# Substitutions in a minibinder against an Aminiphilus cupin

The starting design was a 71-residue helical minibinder, and its target was a cupin domain-containing protein from Aminiphilus, possibly just one domain of it.

Target sequence: MTGREVETSLRQAFFIPSQREGTSPGESETVTDSYVTKDASDIVEIFHPDRIPGLPYSLAEATVHAGKRTIPHVHTRSTEIYYFLSGRGTLALGKECHVVSPGVAALIPPETHHWVAAEETLRFLCVCCPPYDHAQTLLDEN

Starting binder sequence: GSSSFPSNSDLRRLIRLLALLAEAVAGADSAEELEKEREEVREAGRELGLPPEDVRFAEFLLEIFIRYMRN

Modelled complex:
Amino acid sequence: MTGREVETSLRQAFFIPSQREGTSPGESETVTDSYVTKDASDIVEIFHPDRIPGLPYSLAEATVHAGKRTIPHVHTRSTEIYYFLSGRGTLALGKECHVVSPGVAALIPPETHHWVAAEETLRFLCVCCPPYDHAQTLLDEN
Amino acid sequence: GSSSFPSNSDLRRLIRLLALLAEAVAGADSAEELEKEREEVREAGRELGLPPEDVRFAEFLLEIFIRYMRN
């Protein structure tokens, strides 16, 4: 594990650089059962504690289409972890911006303002610990 | 081979690894039981043919959950 050892990851945002070969996303025919969440990304839930009792997190796939961005927001209680699968764009974490591409991971602590902007359609995994709860997501105005 | 960019087939293999991790996390009674899963995660990732980055991400998640259980 590069950078700051995992032991510091729960208290600050951090960035794991990609070691994947850079590949452009092909034409992706995304899952047709997606829905748009509060932050305007398309979401497909993969794991949730309702289906796996005892699971301390939820997992979803998010899509942000080329030229779009999520609505800036915070999560009040959950740590969120992104793992980028395809595309290219920018992740804003507080006042910092990071280029994202396949293989990049980011940890977003609770109450950390963040948003994602796609240059090329971004597909990424979202892990929320504790599990995603719509009531815990507070959008910025706009 | 195939022209699989980070495609649905690549995602399915990663989701398979993460499902194995999810079952281990959900079934563990302690952080110490989860510690034993580190090698299983690495082995499963190799068996699935996942790139090292995917396996590293799964190991990162395992570490997060171990710490979560200790709190």
């Amino acid at each position: 594990m590069t950078g700051r050892e995992v032991e510091t990851s729960l208290r600050q945002a951090f960035f794991i650089p990609s070691q994947r070969e850079g590949t452009s996303p092909g034409e992706s025919e995304t899952v047709t059962d997606s829905y748009v969440t509060k932050d305007a990304s398309d979401i497909v839930e993969i794991f949730h504690p309702d289906r796996i009792p005892g699971l301390p997190y939820s997992l979803a796939e998010a899509t942000v289409h080329a030229g779009k961005r999520t609505i800036p927001h915070v999560h009040t209680r959950s740590t969120e972890i992104y793992y980028f699968l395809s595309g290219r764009g920018t992740l804003a974490l507080g006042k910092e911006c990071h280029v994202v591409s396949p293989g990049v991971a980011a940890l977003i602590p609770p109450e950390t303002h963040h948003w994602v902007a796609a240059e090329e359609t971004l597909r990424f995994l979202c892990v929320c610990c504790p599990p995603y709860d719509h009531a815990q997501t507070l959008l910025d105005e706009n | 081979g195939s022209s699989s960019f980070p495609s649905n087939s690549d995602l399915r293999r990663l989701i398979r690894l993460l499902a194995l991790l999810a079952e281990a996390v959900a079934g563990a009674d302690s952080a110490e039981e989860l510690e034993k899963e580190r090698e299983e995660v690495r082995e499963a990732g190799r068996e699935l043919g996942l790139p090292p980055e995917d396996v590293r991400f799964a190991e990162f998640l395992l570490e997060i959950f171990i710490r979560y259980m200790r709190n």

All structures and binding outcomes here were predicted computationally, and none was measured.

The binder laid helices 1 and 3 across a largely hydrophobic face of the target's strands. On helix 1, Ile15, Leu18, Ala19 and Ala22 gathered around target Phe47. On helix 3, Phe57, Phe60 and Ile64 shared target Ile81, while Glu53 and Asp54 made polar contacts with target Arg20 and Tyr83. Each step modified the best design so far, called the template.

## Step 1: L18F/F65L

Under L18F/F65L, predicted affinity moved downward. Binder Leu18 had rested on target Phe47 and Leu59, and binder Phe65 on target Tyr57 and Cys129. The variant could not be placed reliably, so crowding at position 18 and lost coverage at 65 both remained possible. The template was kept.

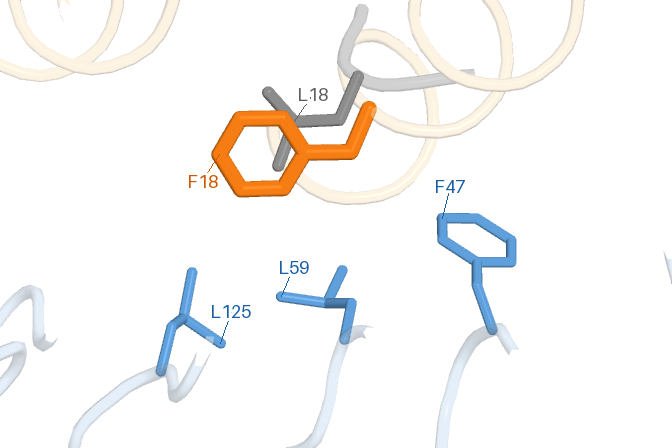
L18F beside target Phe47, Leu59 and Leu125, with the old side chain gray, the new one orange and target residues blue. Throughout, dashed lines are the polar contacts of just the one model drawn; the text follows the consensus of the predictions, so the two can differ.

## Step 2: L18Q/A22G

The binder was modified through L18Q/A22G, and its predicted affinity fell. Both original residues had touched target Phe47. No dependable pose emerged, but polar glutamine may have suited this greasy patch poorly, and glycine may have loosened helix 1. Neither was retained.

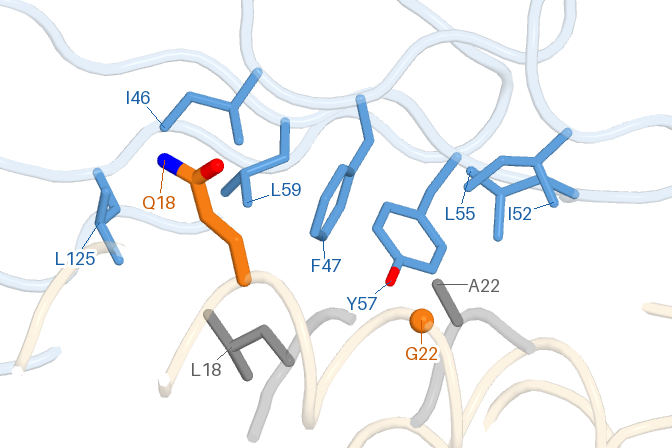
L18Q/A22G overlaid on the template's pose, near target Phe47, Leu55 and Leu59.

## Step 3: I15L/F60Y

I15L/F60Y put predicted binding up against the template. Binder Leu15 kept target Ile46 but released Phe47, while binder Tyr60 kept target Phe14 and exchanged Ile16 and Ile81 for Thr8. Elsewhere, binder Ala26 gained target Leu55, and binder Leu14 lost target Leu125. The helices may have settled more comfortably, though neither substitution could be credited alone. Both entered the template.

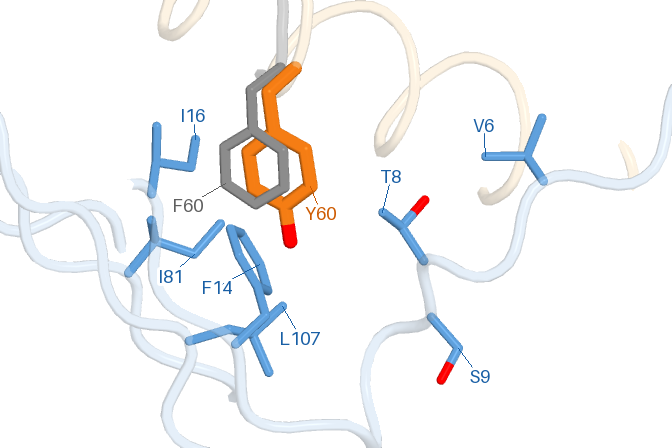
F60Y among target Thr8, Phe14, Ile16 and Ile81.

## Step 4: L61I

For this binder, L61I greatly hindered predicted binding and was discarded. Leu61, on helix 3, had lain against target Ile81 and Val127, and the variant had no trustworthy placement. Isoleucine is equally large but branches nearer the backbone, suggesting that shape mattered here beyond hydrophobicity.

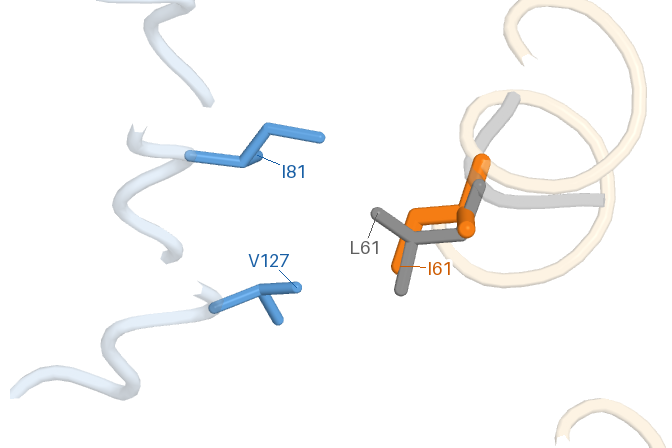
L61I beside target Ile81 and Val127.

## Step 5: L11R

Under L11R, computed affinity moved upward. On helix 1, Leu11 had only grazed target Glu61, Leu85 and Arg123. Arg11 lay against Glu61 and formed a salt bridge with it, which apparently outweighed the like charge of nearby Arg123. Binder Val25 also gained target Tyr57. The substitution was carried forward.

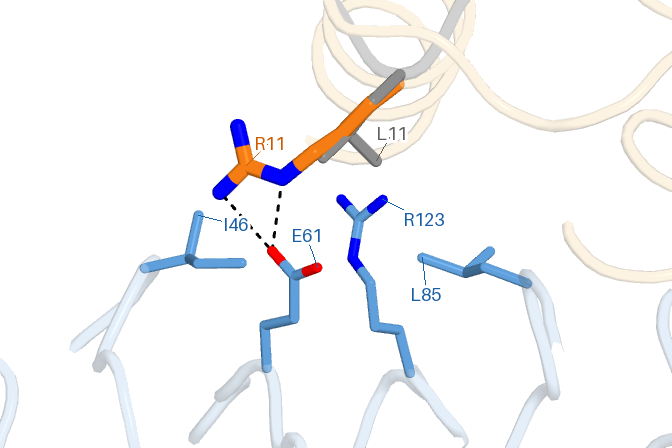
L11R with target Ile46, Glu61, Leu85 and Arg123.

## Step 6: L14Y/E53L/R56E

The binder was altered through L14Y/E53L/R56E, and its modelled affinity fell sharply. Binder Leu14 had leaned on target Tyr83, whereas Tyr14, in a shifted pose, merely brushed target Tyr57 and Cys129. Binder positions 53 and 54 lost their backbone hydrogen bonds to Tyr83, and position 56 had no stable partner before or after. Disruption around Tyr83 was a plausible cause, and the template stood.

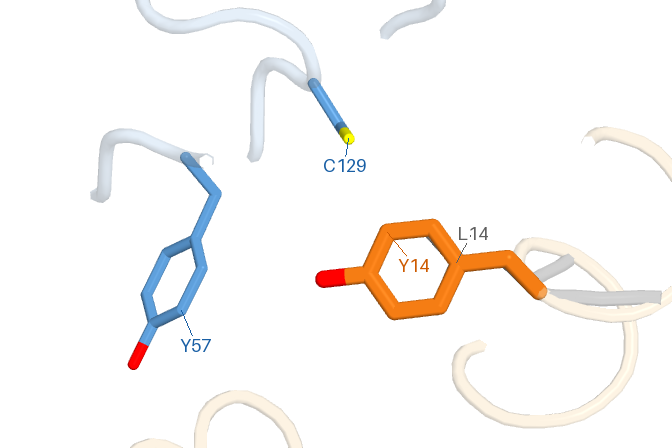
L14Y near target Tyr57 and Cys129, with the old binder overlaid on the new pose.

## Step 7: D54E/L61I/R67A

D54E/L61I/R67A sent predicted binding far below the template's. Binder Asp54 had hydrogen-bonded to target Tyr83, while binder Arg67 had no lasting contact. The variant gave no reliable pose and was dropped. L61I had already done this alone, so little could be learned about its companions.

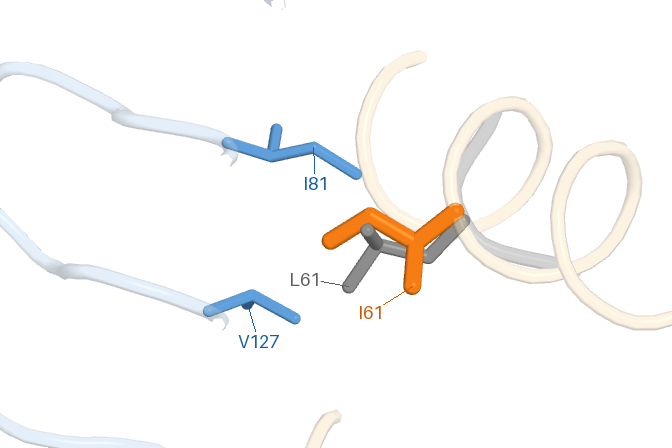
L61I overlaid on the template's pose, beside target Ile81 and Val127.

## Step 8: V25A/L61I/Y68L

For this binder, V25A/L61I/Y68L severely hindered expected binding. Binder Val25 had covered target Pro56 and Tyr57, and binder Tyr68 had just reached target Cys129. Smaller side chains might have surrendered packing, but placement was again uncertain and L61I could have sufficed. The template was unchanged.

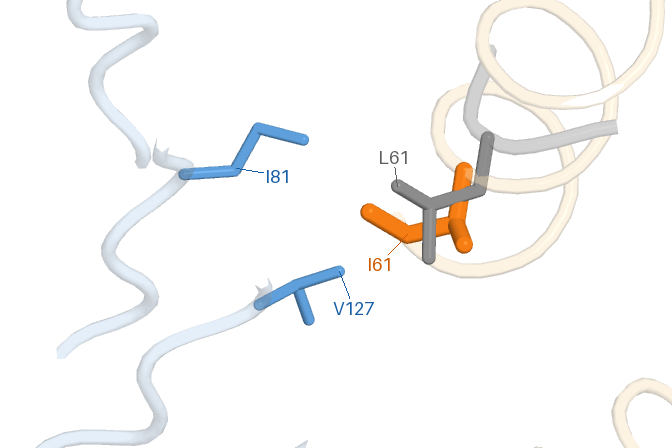
L61I with target Ile81 and Val127.

## Step 9: A22R

Under A22R, predicted affinity moved steeply downward. Binder Ala22 had sat against target Phe47, and arginine additionally reached target Ile52 and Leu55. However, the pose shifted, parting binder Ala26 from target Gly54 and Leu55, and binder Phe65 from target Pro56. The long, charged side chain probably propped the binder away from this loop. Alanine stayed.

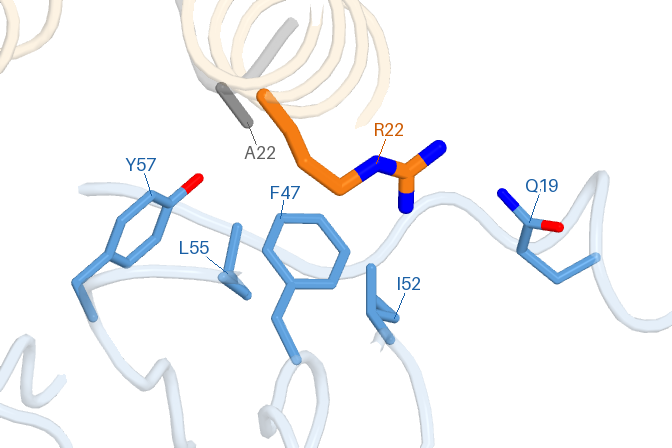
A22R among target Phe47, Ile52, Leu55 and Tyr57.

## Step 10: D54T/R56E

The binder was changed through D54T/R56E, and its computed affinity fell heavily. Binder Thr54 still hydrogen-bonded to target Tyr83, but the backbone bonds from positions 53 and 54 disappeared. As the pose moved, binder Phe65 traded target Pro56 for Val127. Binder Glu56, like the arginine, had no consistent partner. Looser anchoring at Tyr83 may have contributed, and the pair was set aside.

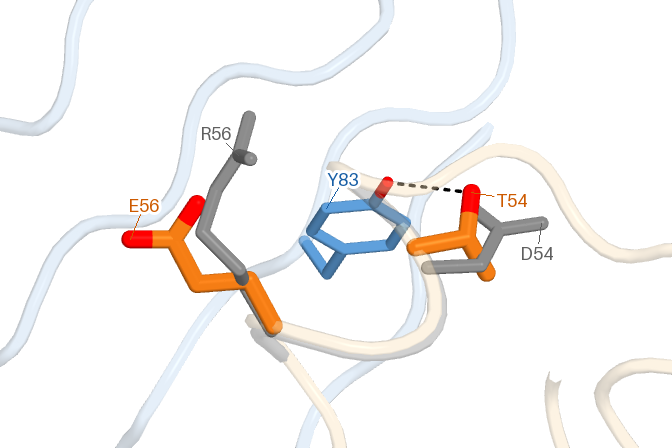
D54T/R56E near target Tyr83, with the old binder overlaid on the new pose.

## Step 11: S9E/I64F/Y68R

S9E/I64F/Y68R brought predicted binding up relative to the template. Where binder Ile64 had met only target Ile81, Phe64 spread over Thr79, Ile81, Leu107 and Cys129. Binder Arg68 made firmer contact with Cys129 than tyrosine had, and position 9 stayed off the interface. Fuller coverage by the aromatic ring seemed the likeliest explanation, although it was not tested alone. All three joined the template.

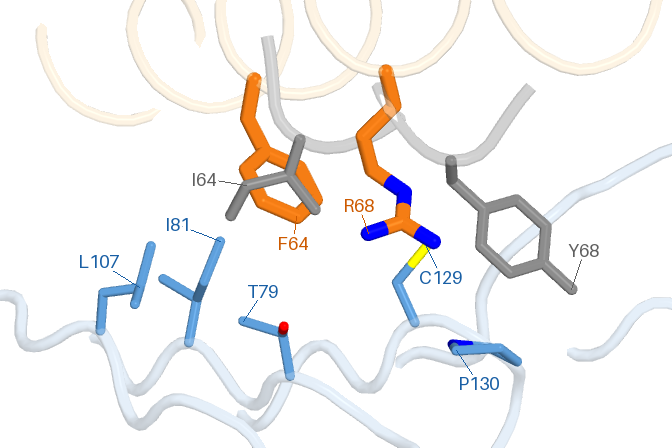
I64F/Y68R with target Thr79, Ile81, Leu107 and Cys129.

## Step 12: F65W

For this binder, F65W strongly hindered modelled binding. On helix 3, tryptophan met the same target residues as phenylalanine, Pro56, Tyr57 and Cys129, so the contacts did not explain the loss. A shift in pose suggested that the larger ring was hard to accommodate. Phenylalanine was retained.

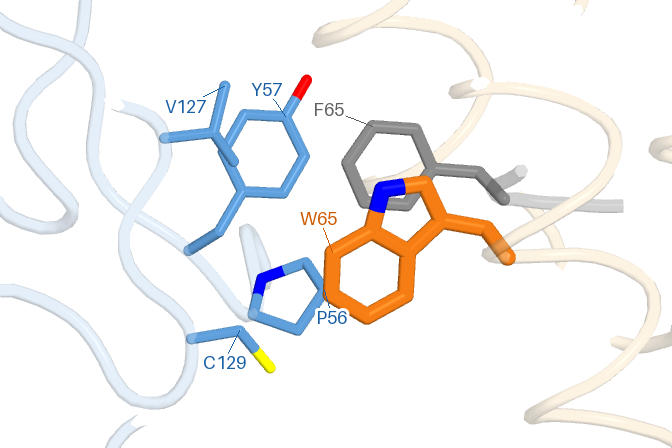
F65W beside target Pro56, Tyr57, Val127 and Cys129.

## Step 13: R56P/R68W

Under R56P/R68W, expected affinity moved far downward. Binder Arg56 had by now settled against target Ile16, a contact proline lost. Binder Trp68 added target Pro56 to Cys129, but in the shifted pose binder Phe65 left that proline, and binder Asp54 lost its backbone bond to target Tyr83. Proline may have distorted helix 3, or tryptophan may have displaced Phe65. Neither was kept.

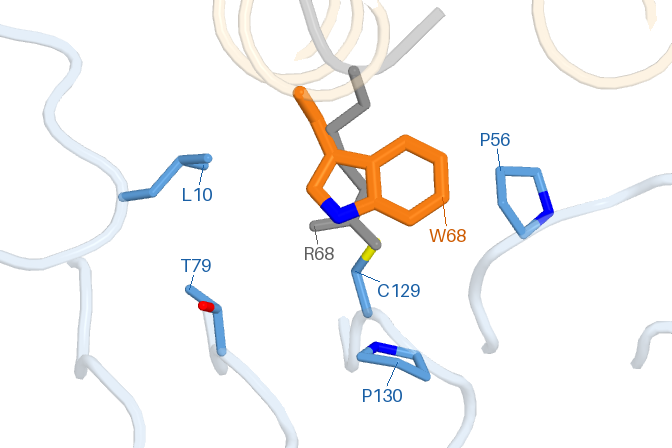
R68W near target Pro56, Thr79, Cys129 and Pro130.

## Step 14: R11P/L15M/E53M

The binder was modified through R11P/L15M/E53M, and its predicted affinity dropped sharply. Binder Pro11 gave up the salt bridge to target Glu61, while binder Met15 preserved contact with target Ile46 and Leu125. Binder Met53 kept the backbone bond to target Tyr83 but left target Arg20 for Pro17. Lost polar pairing and a proline in helix 1 were both plausible costs. The template stood.

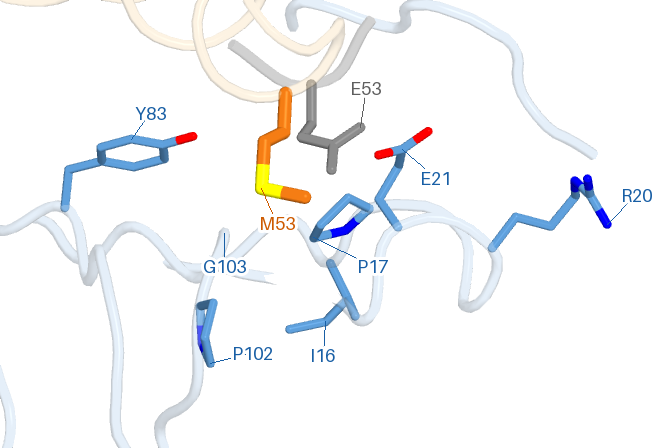
E53M among target Pro17, Arg20 and Tyr83.

## Step 15: N8E/A22R

N8E/A22R left computed binding far below the template's. Binder position 8 exchanged contact with target Glu27 for a salt bridge to target Arg123. Binder Arg22 again reached target Ile52 and Leu55, while binder Ala26 and Phe65 lost the same loop contacts as in step 9. That repetition pointed to the arginine, and the variant was dropped.

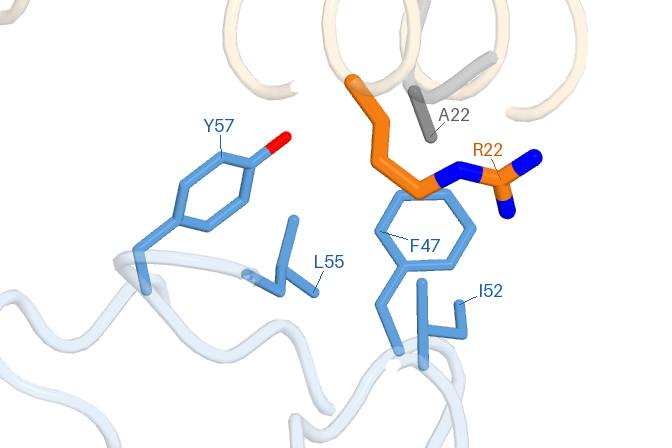
A22R with target Phe47, Ile52, Leu55 and Tyr57.

## Step 16: L18V

For this binder, L18V greatly hindered predicted binding. In this template, Leu18 only skimmed target Phe47, Tyr57, Leu59 and Leu125, and valine no longer reached Leu125. The binder moved, its Ala22 gaining target Tyr57 while contacts to target Gly54, Pro56 and Tyr83 were lost. Leucine, which was kept, may have acted as a spacer that the shorter, less helix-friendly valine could not replace.

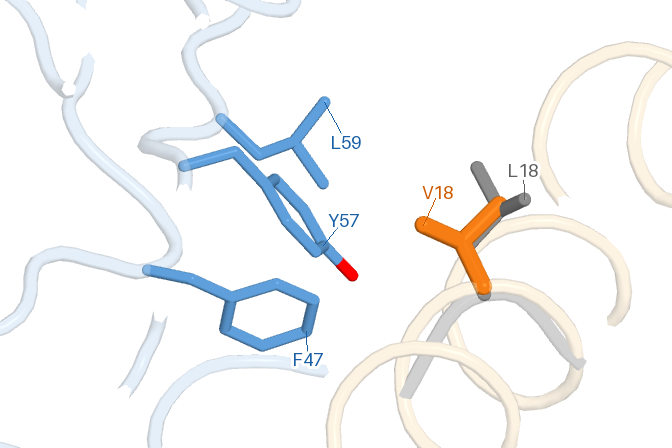
L18V near target Phe47, Tyr57 and Leu59, with the old binder overlaid on the new pose.

## Step 17: R68M

Under R68M, predicted affinity hardly moved. Binder Met68 kept target Cys129 and added target Pro56 without evident benefit. This suggested that a flexible side chain sufficed at this end of helix 3, with or without a charge. The template retained arginine.

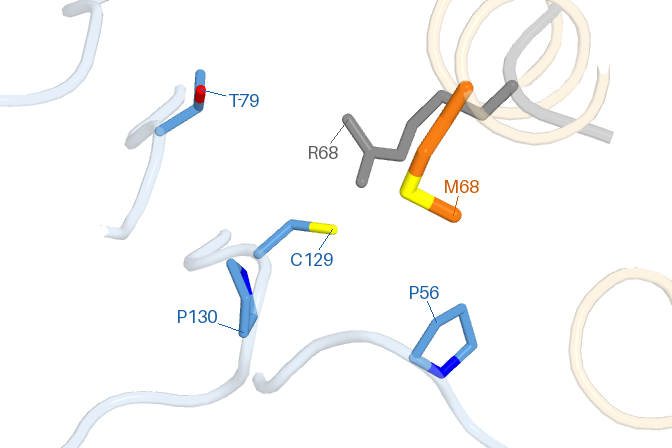
R68M beside target Pro56, Thr79, Cys129 and Pro130.

## Step 18: D54Y/F57L

The binder was altered through D54Y/F57L, and its modelled affinity fell steeply. Binder Asp54 had linked target Arg20 and Tyr83, and binder Phe57 had covered target Ile81, Tyr83 and Ala105. With no credible pose, loss of the salt bridge or of aromatic packing could only be suspected. The pair was discarded.

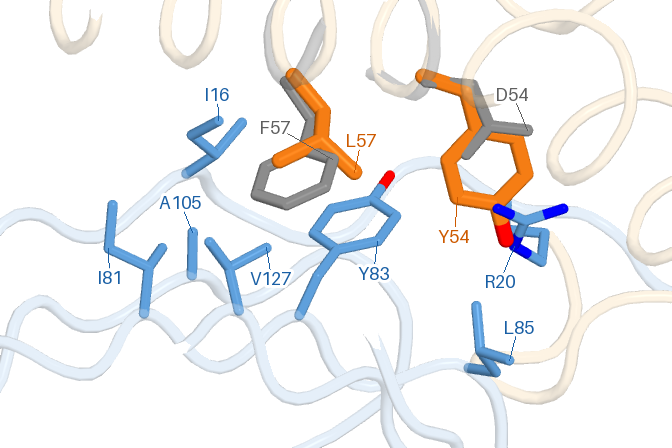
D54Y/F57L overlaid on the template's pose, near target Arg20, Ile81, Tyr83 and Ala105.

## The resulting design

The best design was the template from step 11, carrying S9E/L11R/I15L/F60Y/I64F/Y68R. It was predicted to bind far better than the start, with a confidently modelled interface.

Final binder sequence: GSSSFPSNEDRRRLLRLLALLAEAVAGADSAEELEKEREEVREAGRELGLPPEDVRFAEYLLEFFIRRMRN

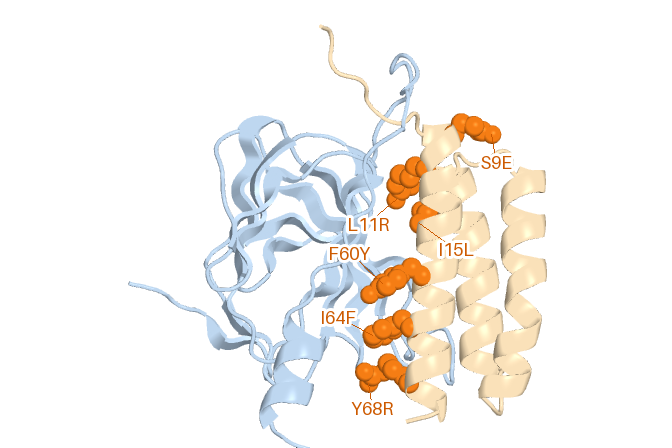
The whole final complex, with the target pale blue, the binder pale orange and side chains that differ from the start as orange spheres.

## What this target wants from a binder

The predictions favored a closely fitted hydrophobic face on helix 3. Binder Phe57, Tyr60, Leu61 and Phe64 surrounded target Ile81, and binder Phe65 covered target Pro56, Tyr57 and Cys129. Tyr60 and Phe64, like Leu15 on helix 1, were supported only in combination with other substitutions. Helix 1 fared best with leucine at 18 and a small alanine at 22 against target Phe47.

Around this core, the predictions favored complementary polar groups: binder Arg11 opposite target Glu61, and binder Glu53 and Asp54 beside target Arg20 and Tyr83, although those two acids were never changed alone. Binder position 68 accepted either arginine or methionine.

The clearest things to avoid in the binder were isoleucine at 61, valine at 18, arginine at 22 and tryptophan at 65, each predicted to be very costly by itself. Prolines within the helices were also suspect. Extra contacts at one residue brought no predicted gain when they came with the binder pulling away from the target's Gly54 to Pro56 loop.